User: The target is FeoA, an archaeal iron transport protein, or possibly one domain of it. Its sequence is: MTMESPRSIDRDCSDDSSVGSSVPVAFLKKGEYGKVVNISGKREIKTYLEGLGFIRGTSVRIINNDSSGHILEVKGSRIAIDDGMAMKIMVSL
The starting binder is a nanobody: EVQLVESGGGLVQPGGSLRLSCAASGRISGRGVMGWYRQAPGKGRELVAGISLGGGIKGYADSVKGRFTISRDNAKNTLYLQMNSLRPEDTAVYYCAFIERYGRSPGNYAYRYWGQGTLVTVSS

Predicted complex (target, then binder):
Amino acid sequence: MTMESPRSIDRDCSDDSSVGSSVPVAFLKKGEYGKVVNISGKREIKTYLEGLGFIRGTSVRIINNDSSGHILEVKGSRIAIDDGMAMKIMVSL
Amino acid sequence: EVQLVESGGGLVQPGGSLRLSCAASGRISGRGVMGWYRQAPGKGRELVAGISLGGGIKGYADSVKGRFTISRDNAKNTLYLQMNSLRPEDTAVYYCAFIERYGRSPGNYAYRYWGQGTLVTVSS
Repeated sequence: MTMESPRSIDRDCSDDSSVGSSVPVAFLKKGEYGKVVNISGKREIKTYLEGLGFIRGTSVRIINNDSSGHILEVKGSRIAIDDGMAMKIMVSL
Repeated sequence: EVQLVESGGGLVQPGGSLRLSCAASGRISGRGVMGWYRQAPGKGRELVAGISLGGGIKGYADSVKGRFTISRDNAKNTLYLQMNSLRPEDTAVYYCAFIERYGRSPGNYAYRYWGQGTLVTVSS
């Protein structure tokens, strides 16, 4: 089933502007899923998170994502990150 | 089917405050994220603040944390951004966005709705 809106809606199909419309993984709820678009922030943070598996195109599933903590599943591993890092992992829905 | 109209931008001195509003027409599902993004001249569009629709989780870019507050009035279908202690580097066109998650499966579509933007200029 394809949902379309003819007005100001912009479909995320083959567009390289997805960085500007991506959301931090921190905003996804338990059980939701996103695909890594990029890592925002400083080079050290990018290197660290990429080393954990948060590489462009990789799928991330939310195990726990509330005020008590952020636990993500990436490449079969569960990884706990703090609020600041969860705000820097940008995903497409 | 969803349209977003921003208002509240303008010229303000450093240290000042503005409140942006984003009126949404149409049905806003409880699935996805609403947020404020901004784009300064010559730069990419960046997230400023967002709110998850089902759980009300709020998040802020490091550069605005403690100065900006996002809020949502569900009855009025309106998203707000209270901007305090404004700095010249906050100068940008501010966009309201609704990123609606349509499904739960990997690689599903997300519909993206954008307003036309409202200019905020912070200048002495």
Where does it sit?

Advisor: It covers a patch of helix, loop and strand running roughly from target Gly20 to Tyr33, along with target Lys88 and Leu93 near the chain's end. Numbering is sequential along each chain, with no antibody scheme. All structures and binding outcomes here come from computer prediction, not from experiment.

User: I'll compare each candidate with the parent, the best design so far. Swapped residues are always the binder's. Take threonine in place of Tyr111, a CDR3 residue that only grazes target Met3, Glu4 and Ile9. Does it help or hurt?

Advisor: It helps predicted binding, and this becomes the parent. The binder shifts, and Thr111 makes no lasting contact. Perhaps removing a bulky, little-used ring lets the rest settle.

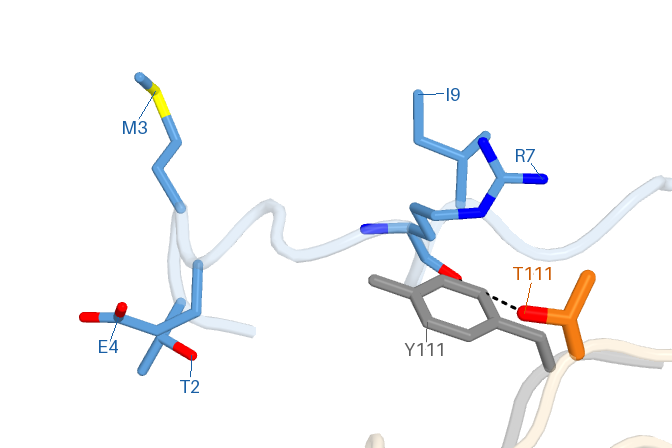
Threonine in place of Tyr111 near target Met3, Glu4 and Ile9, with the old side chain gray, the new orange and the target blue. Here and below, any dashes link polar atoms that lie close in one sampled model; the text goes by what most predictions agree on, which may be fewer bonds.

User: Characterise the outcome of glutamate in place of Gly59, valine in place of Ile99 and tyrosine in place of Arg112. Gly59 in CDR2 skims target Phe27 and Met87. In CDR3, Ile99 rests on target Ser21 and Leu93, and Arg112 hydrogen-bonds to that serine.

Advisor: Impaired binding is predicted. The binder docks differently: Glu59 reaches target Ser40, Met87 and Met90, Val99 meets target Phe27, and Tyr112 bonds to the target backbone from Phe27 to Lys29. These contacts apparently fail to repay those given up.

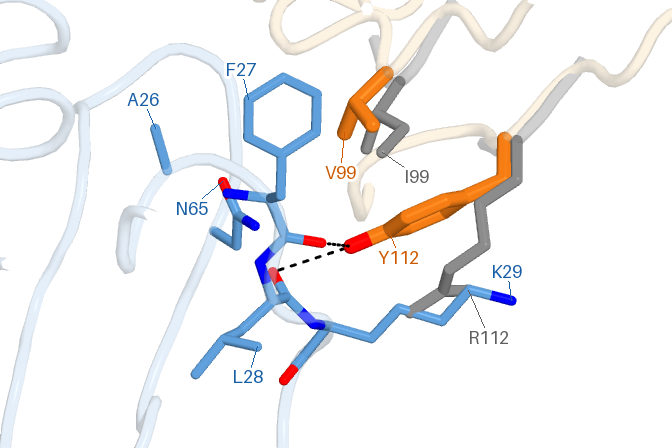
Tyrosine at 112 and valine at 99 near target Phe27, Leu28 and Lys29, with the old binder laid onto the new pose.

User: Suppose glutamate goes in place of Gly50, lysine in place of Gly54 and lysine in place of Arg112. The CDR2 glycines brush target Phe27 and Lys29 respectively, while Arg112 holds target Ser21. Would binding suffer?

Advisor: Yes, predicted binding suffers badly, and no reliable pose emerges. Glutamate may crowd a charge against the aromatic ring, and lysine lacks arginine's spread of hydrogen-bond donors, but the effects can't be separated.

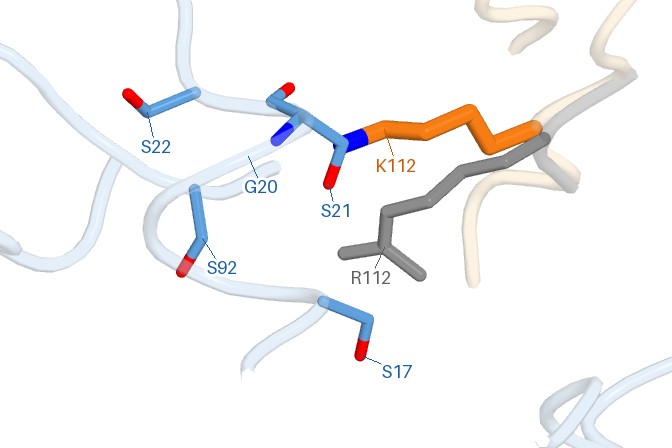
Lysine in place of Arg112 near target Gly20, Ser21 and Ser22, with the variant laid onto the parent's pose.

User: Ile57 in CDR2 lies against target Phe27. Statement: arginine in place of Ile57 would impair recognition. True?

Advisor: Not true; predicted recognition stays about steady, and the parent is kept. In a shifted pose, Arg57 lies along target Ala26, Phe27 and Met87 and forms a salt bridge with target Asp83. The cost of pulling those charges from water may offset the gain.

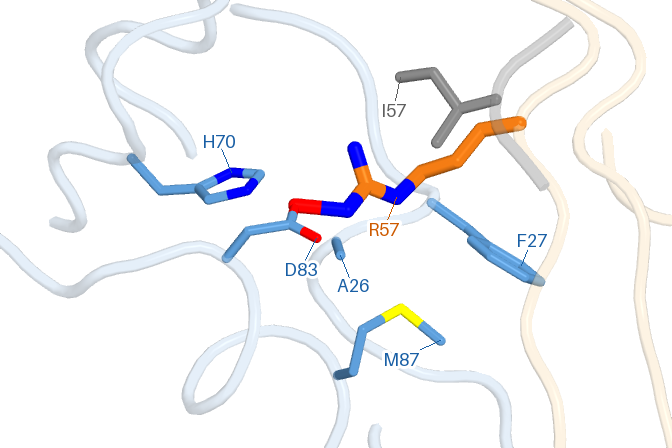
Arginine in place of Ile57 among target Ala26, Phe27, Asp83 and Met87.

User: Consider leucine in place of each of Ile51, Arg104 and Ala110, plus tyrosine in place of Arg101. Ile51 in CDR2 grazes target Phe27. In CDR3, Arg104 skims target Lys30 through Tyr33, Ala110 touches target Leu93, and Arg101 contacts target Glu32, Leu93 and the Tyr33 backbone. How does this candidate compare?

Advisor: It is predicted to bind far more weakly than the parent, with no dependable placement. Removing positive charge beside the target's acidic Glu32 is one plausible cause.

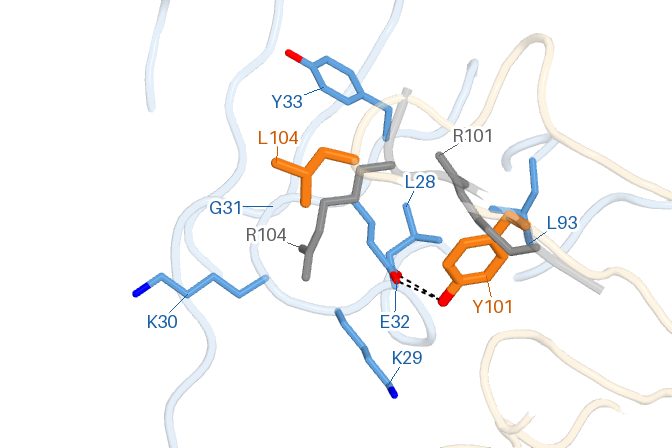
Tyrosine at 101 and leucine at 104 near target Lys30, Glu32, Tyr33 and Leu93.

User: Gly55 in CDR2 just reaches target Lys29. Is tryptophan in place of Gly55 an upgrade?

Advisor: No, a predicted downgrade. The pose is too uncertain to read contacts from. In this parent, the loop may struggle to accommodate the large ring.

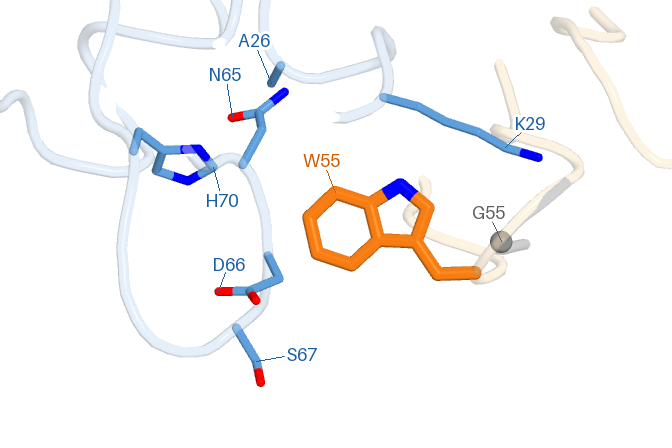
Tryptophan in place of Gly55 near target Lys29, Asn65 and Asp66.

User: Now combine tryptophan in place of Gly55, arginine in place of Ile57, threonine in place of Lys58 and glycine in place of Asn108. Gly55 grazes target Lys29, Ile57 rests on target Phe27, Lys58 skims that ring, and Asn108 in CDR3 has no regular partner. Help or hurt?

Advisor: It helps in the prediction, and all four swaps carry forward. The pose shifts. Trp55 bonds to the backbone of target Phe27 and leans on target Asn65 and Asp66, while Arg57 pairs with target Asp83. Thr58 and Gly108 touch only lightly, and the binder's framework Arg45 gains a bond to the target's Gly20 backbone. Neither Trp55 nor Arg57 helps alone, so the benefit seems to need their combination or the other swaps.

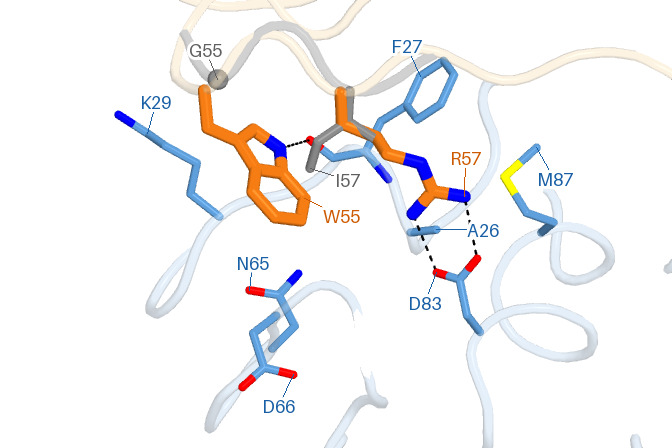
Arginine at 57 and tryptophan at 55 near target Phe27, Asn65, Asp66 and Asp83.

User: Characterise alanine in place of Gly50, glutamine in place of Thr58 and phenylalanine in place of Tyr109. The first two old residues brush target Phe27; Tyr109 in CDR3 has no stable contact.

Advisor: Binding is predicted to be impaired. Ala50 presses on target Phe27, Gln58 and Phe109 make only glancing contact, and binder Arg45 loses its backbone bond. Even a methyl at 50 might crowd the ring, though that isn't isolated.

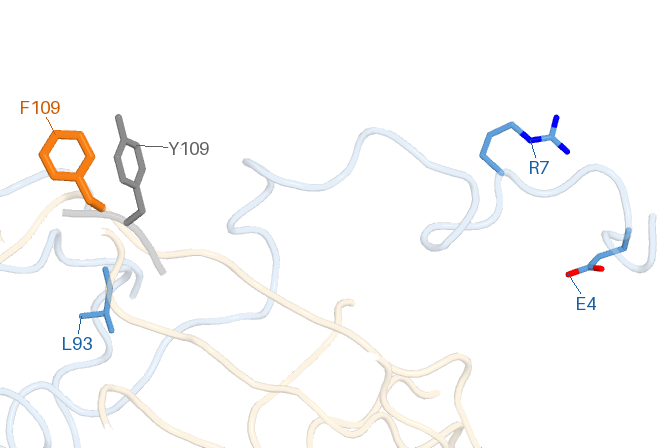
Phenylalanine in place of Tyr109 near target Glu4, Arg7 and Leu93.

User: In CDR3, try serine in place of Arg101, glutamine in place of Tyr102 and phenylalanine in place of Pro106. Arg101 spans target Glu32, Tyr33 and Leu93, Tyr102 makes no steady contact, and Pro106 sits on target Tyr33. Would binding suffer?

Advisor: Yes, it is expected to suffer. The pose moves, Ser101 keeps just a hydrogen bond to target Glu32, Gln102 stays free, and Phe106 hardly meets target Tyr33. The loop probably loses its grip on this strand.

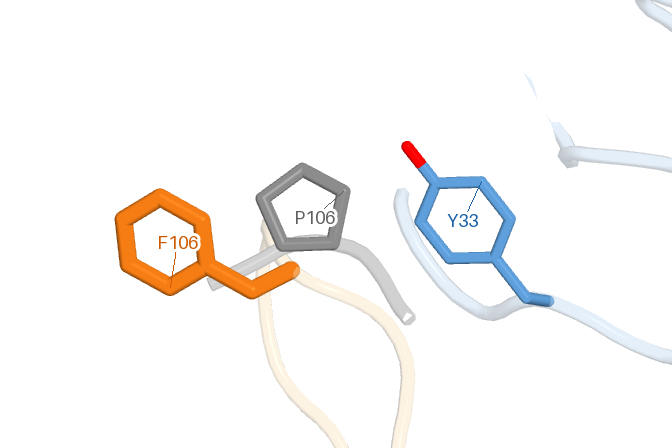
Phenylalanine in place of Pro106 beside target Tyr33.

User: Ser52 in CDR2 touches target Phe27, Pro106 touches target Tyr33, and Gly107 has no fixed partner. Statement: alanine in place of Ser52, leucine in place of Pro106 and proline in place of Gly107 would impair recognition. True?

Advisor: Not true; predicted recognition improves, making this the parent. In a shifted pose, Ala52 and Leu106 keep their predecessors' partners, Pro107 settles onto target Tyr33 and Gly34, and binder Trp55 now rests on target Phe27. Proline may stiffen the loop usefully, and alanine suits an aromatic neighbour, but the credit is shared.

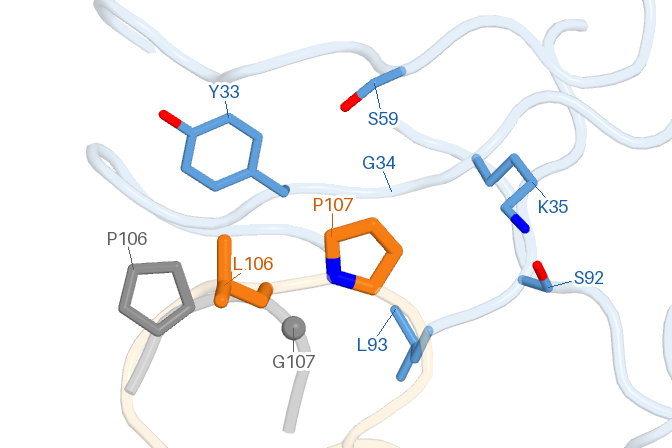
Proline at 107 and leucine at 106 near target Tyr33, Gly34 and Lys35.

User: Take phenylalanine in place of Gly50, asparagine in place of Thr58, histidine in place of Arg101 and valine in place of Leu106. Gly50 and Thr58 skim target Phe27, Arg101 forms a salt bridge with target Glu32, and Leu106 lies on target Tyr33. How does it bind?

Advisor: Much more weakly than the parent, by prediction, with no trustworthy pose. Bulk at 50 and lost charge at 101 are both suspects.

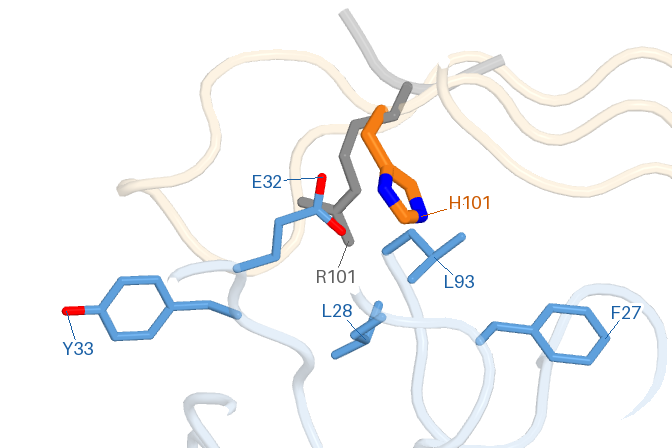
Histidine in place of Arg101 near target Glu32, Tyr33 and Leu93.

User: Gly54 makes slight contact with target Lys29. Is serine in place of Gly54 an upgrade?

Advisor: Yes, a predicted upgrade, and it is kept. Ser54 still only grazes that lysine. Elsewhere, binder Ala110 gains a backbone bond with target Leu93, while binder Arg101 loses packing on target Glu32. The local contacts don't explain the gain; serine may steady CDR2.

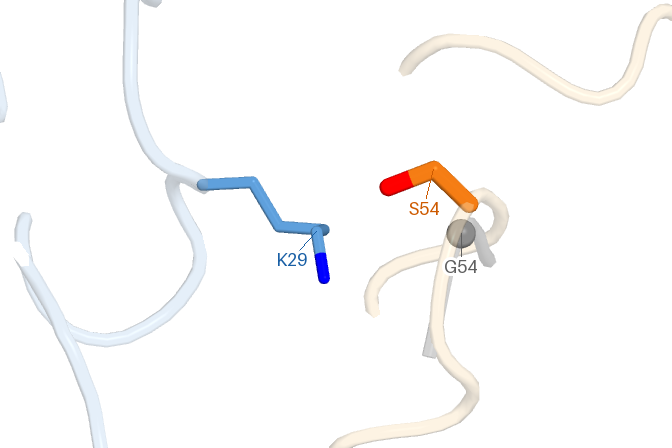
Serine in place of Gly54 beside target Lys29.

User: What about glutamate in place of Gly50, phenylalanine in place of Arg57, valine in place of Thr58 and serine in place of Gly108? Gly50, Arg57 and Thr58 border target Phe27, Arg57 pairs with target Asp83, and Gly108 bonds backbone to backbone with target Leu93. Help or hurt?

Advisor: It hurts predicted binding severely, leaving no credible pose. Phenylalanine cannot form the salt bridge, and glutamate again puts charge where space looks scarce. Either could contribute.

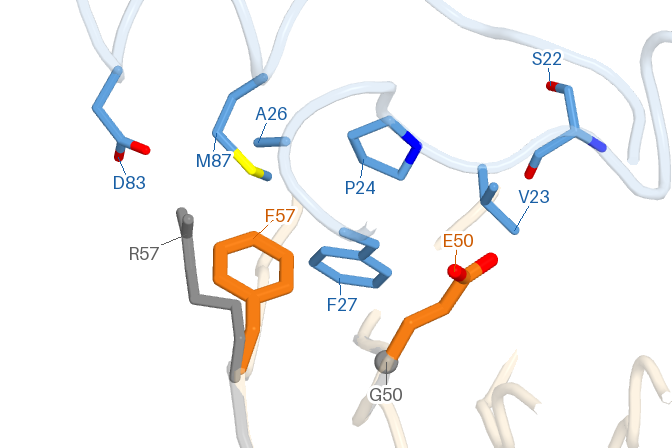
Phenylalanine at 57 and glutamate at 50 near target Pro24, Phe27 and Asp83, with the variant laid onto the parent's pose.

User: Gly103 in CDR3 has no consistent target contact. Characterise arginine in place of Gly103.

Advisor: Improved binding is predicted, so this becomes the parent. Arg103 has no steady partner either. However, binder Arg101 gains a salt bridge with target Glu32, and binder Arg104 and Arg57 bond to the backbones of target Lys30 and Ala26 respectively. Binder Tyr109 and Ala110 lose backbone bonds to target Leu93. The benefit looks indirect, perhaps through loop shape.

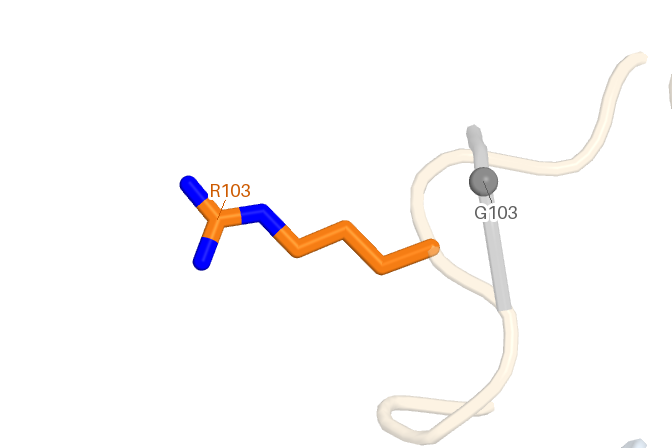
Arginine in place of Gly103, with no target residue close enough to draw.

User: Arg104 now rests on target Glu32 and bonds to the backbones of target Lys30 and Tyr33. With glutamine in place of Arg104, would binding suffer?

Advisor: Yes, modelled binding suffers. Gln104 keeps those contacts, although binder Arg57 loses its bond to target Ala26 and binder Pro107 leaves target Lys35. Positive charge near the glutamate may matter beyond the hydrogen bonds.

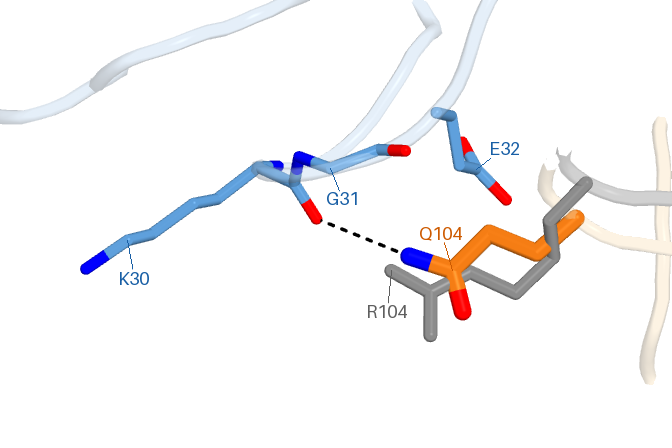
Glutamine in place of Arg104 beside target Lys30, Gly31 and Glu32.

User: Arg101 pairs with target Glu32, bonds to the target's Tyr33 backbone and touches target Leu93. Statement: histidine in place of Arg101 would impair recognition. True?

Advisor: True, predicted recognition is impaired. His101 still touches target Leu93 and hydrogen-bonds to target Glu32, but the salt bridge and backbone bond vanish, as do binder Arg104's backbone bonds. Histidine is probably too short and too weakly charged.

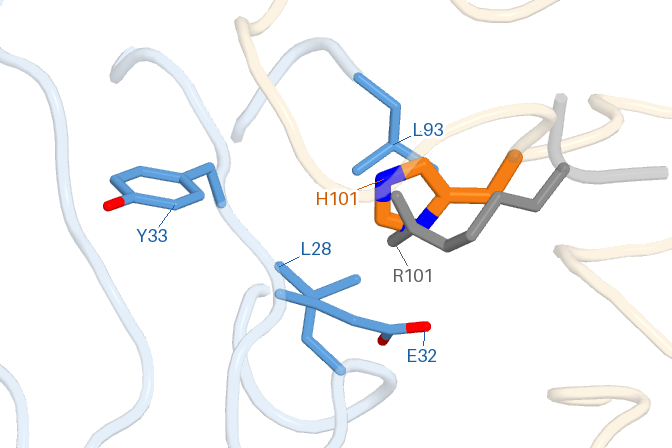
Histidine in place of Arg101 among target Leu28, Glu32, Tyr33 and Leu93.

User: Return to Arg104, lying along target Lys30, Glu32 and Tyr33. How does serine in place of Arg104 compare with the parent?

Advisor: It is expected to bind more weakly. Ser104 has no lasting contact, and the binder's framework Trp114 comes off target Gly20. Serine lacks both reach and charge; the glutamine result suggests reach alone would not suffice.

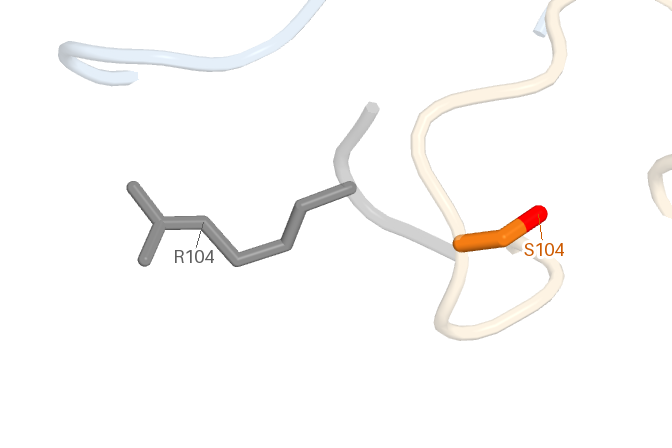
Serine in place of Arg104, with the old binder laid onto the new pose and no target residue close enough to draw.

User: Consider leucine in place of Val33, serine in place of Arg101, glutamine in place of Arg104 and alanine in place of Ser105. Val33 in CDR1 touches target Val23 and Phe27, the arginines flank target Glu32, and Ser105 rests on target Tyr33. An upgrade?

Advisor: No, a large predicted downgrade. Leu33 keeps its partners, but Ser101 retains only target Leu93, Gln104 misses target Lys30, and Ala105 loses contact. The pose shifts, pulling binder Tyr37 off target Gly20 and Ser21. Binder Arg31 picks up target Glu32, apparently without making up for the missing arginines.

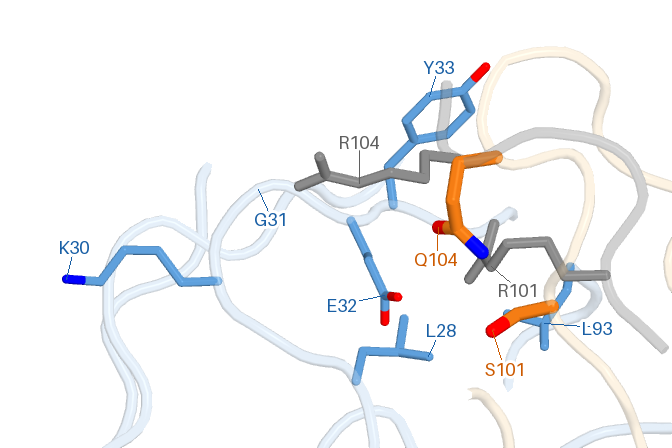
Glutamine at 104 and serine at 101 near target Lys30, Glu32, Tyr33 and Leu93.

User: Which design comes out best overall?

Advisor: The parent that gains Arg103, which also carries Ala52, Ser54, Trp55, Arg57, Thr58, Leu106, Pro107, Gly108 and Thr111. It is predicted to bind far better than the start, with a confidently modelled interface.
Its sequence is: EVQLVESGGGLVQPGGSLRLSCAASGRISGRGVMGWYRQAPGKGRELVAGIALSWGRTGYADSVKGRFTISRDNAKNTLYLQMNSLRPEDTAVYYCAFIERYRRSLPGYATRYWGQGTLVTVSS

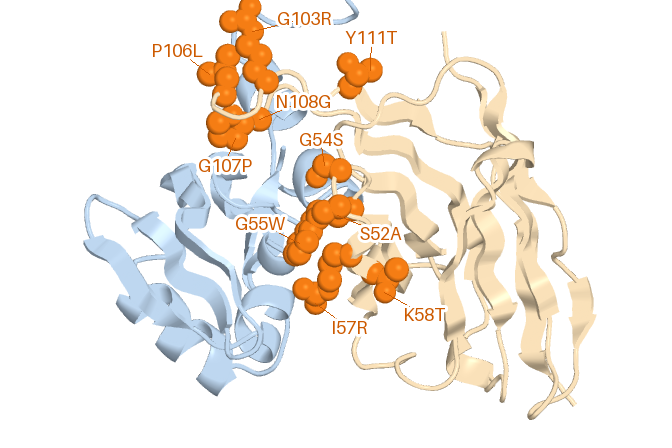
The final complex, with the target pale blue, the binder pale orange and side chains that differ from the start as orange spheres.

User: What does this target want from a binder?

Advisor: The predictions favor surrounding target Phe27 with small nonpolar side chains, binder Val33 and Ala52, plus Trp55 and Arg57, which arrive as part of a combination. Arg57 also pairs with target Asp83.

Along target Lys30 to Lys35, they favor long, positive side chains at binder 101 and 104, the preference best supported by single swaps, with Pro107 against the strand. Binder Gly108 and Ala110 meet target Leu93. Binder Tyr37, Arg45, Arg112 and Trp114 hold the target's Gly20 to Ser22 stretch, Leu47 covers target Pro24, and Asp62 pairs with target Lys88. Binder Ser54, Arg103 and Thr111 seem to help indirectly.

The predictions argue against replacing binder Arg101 or Arg104 with shorter, neutral residues. More tentatively, since those swaps always come with others, they favor leaving binder Gly50 and Arg112 alone.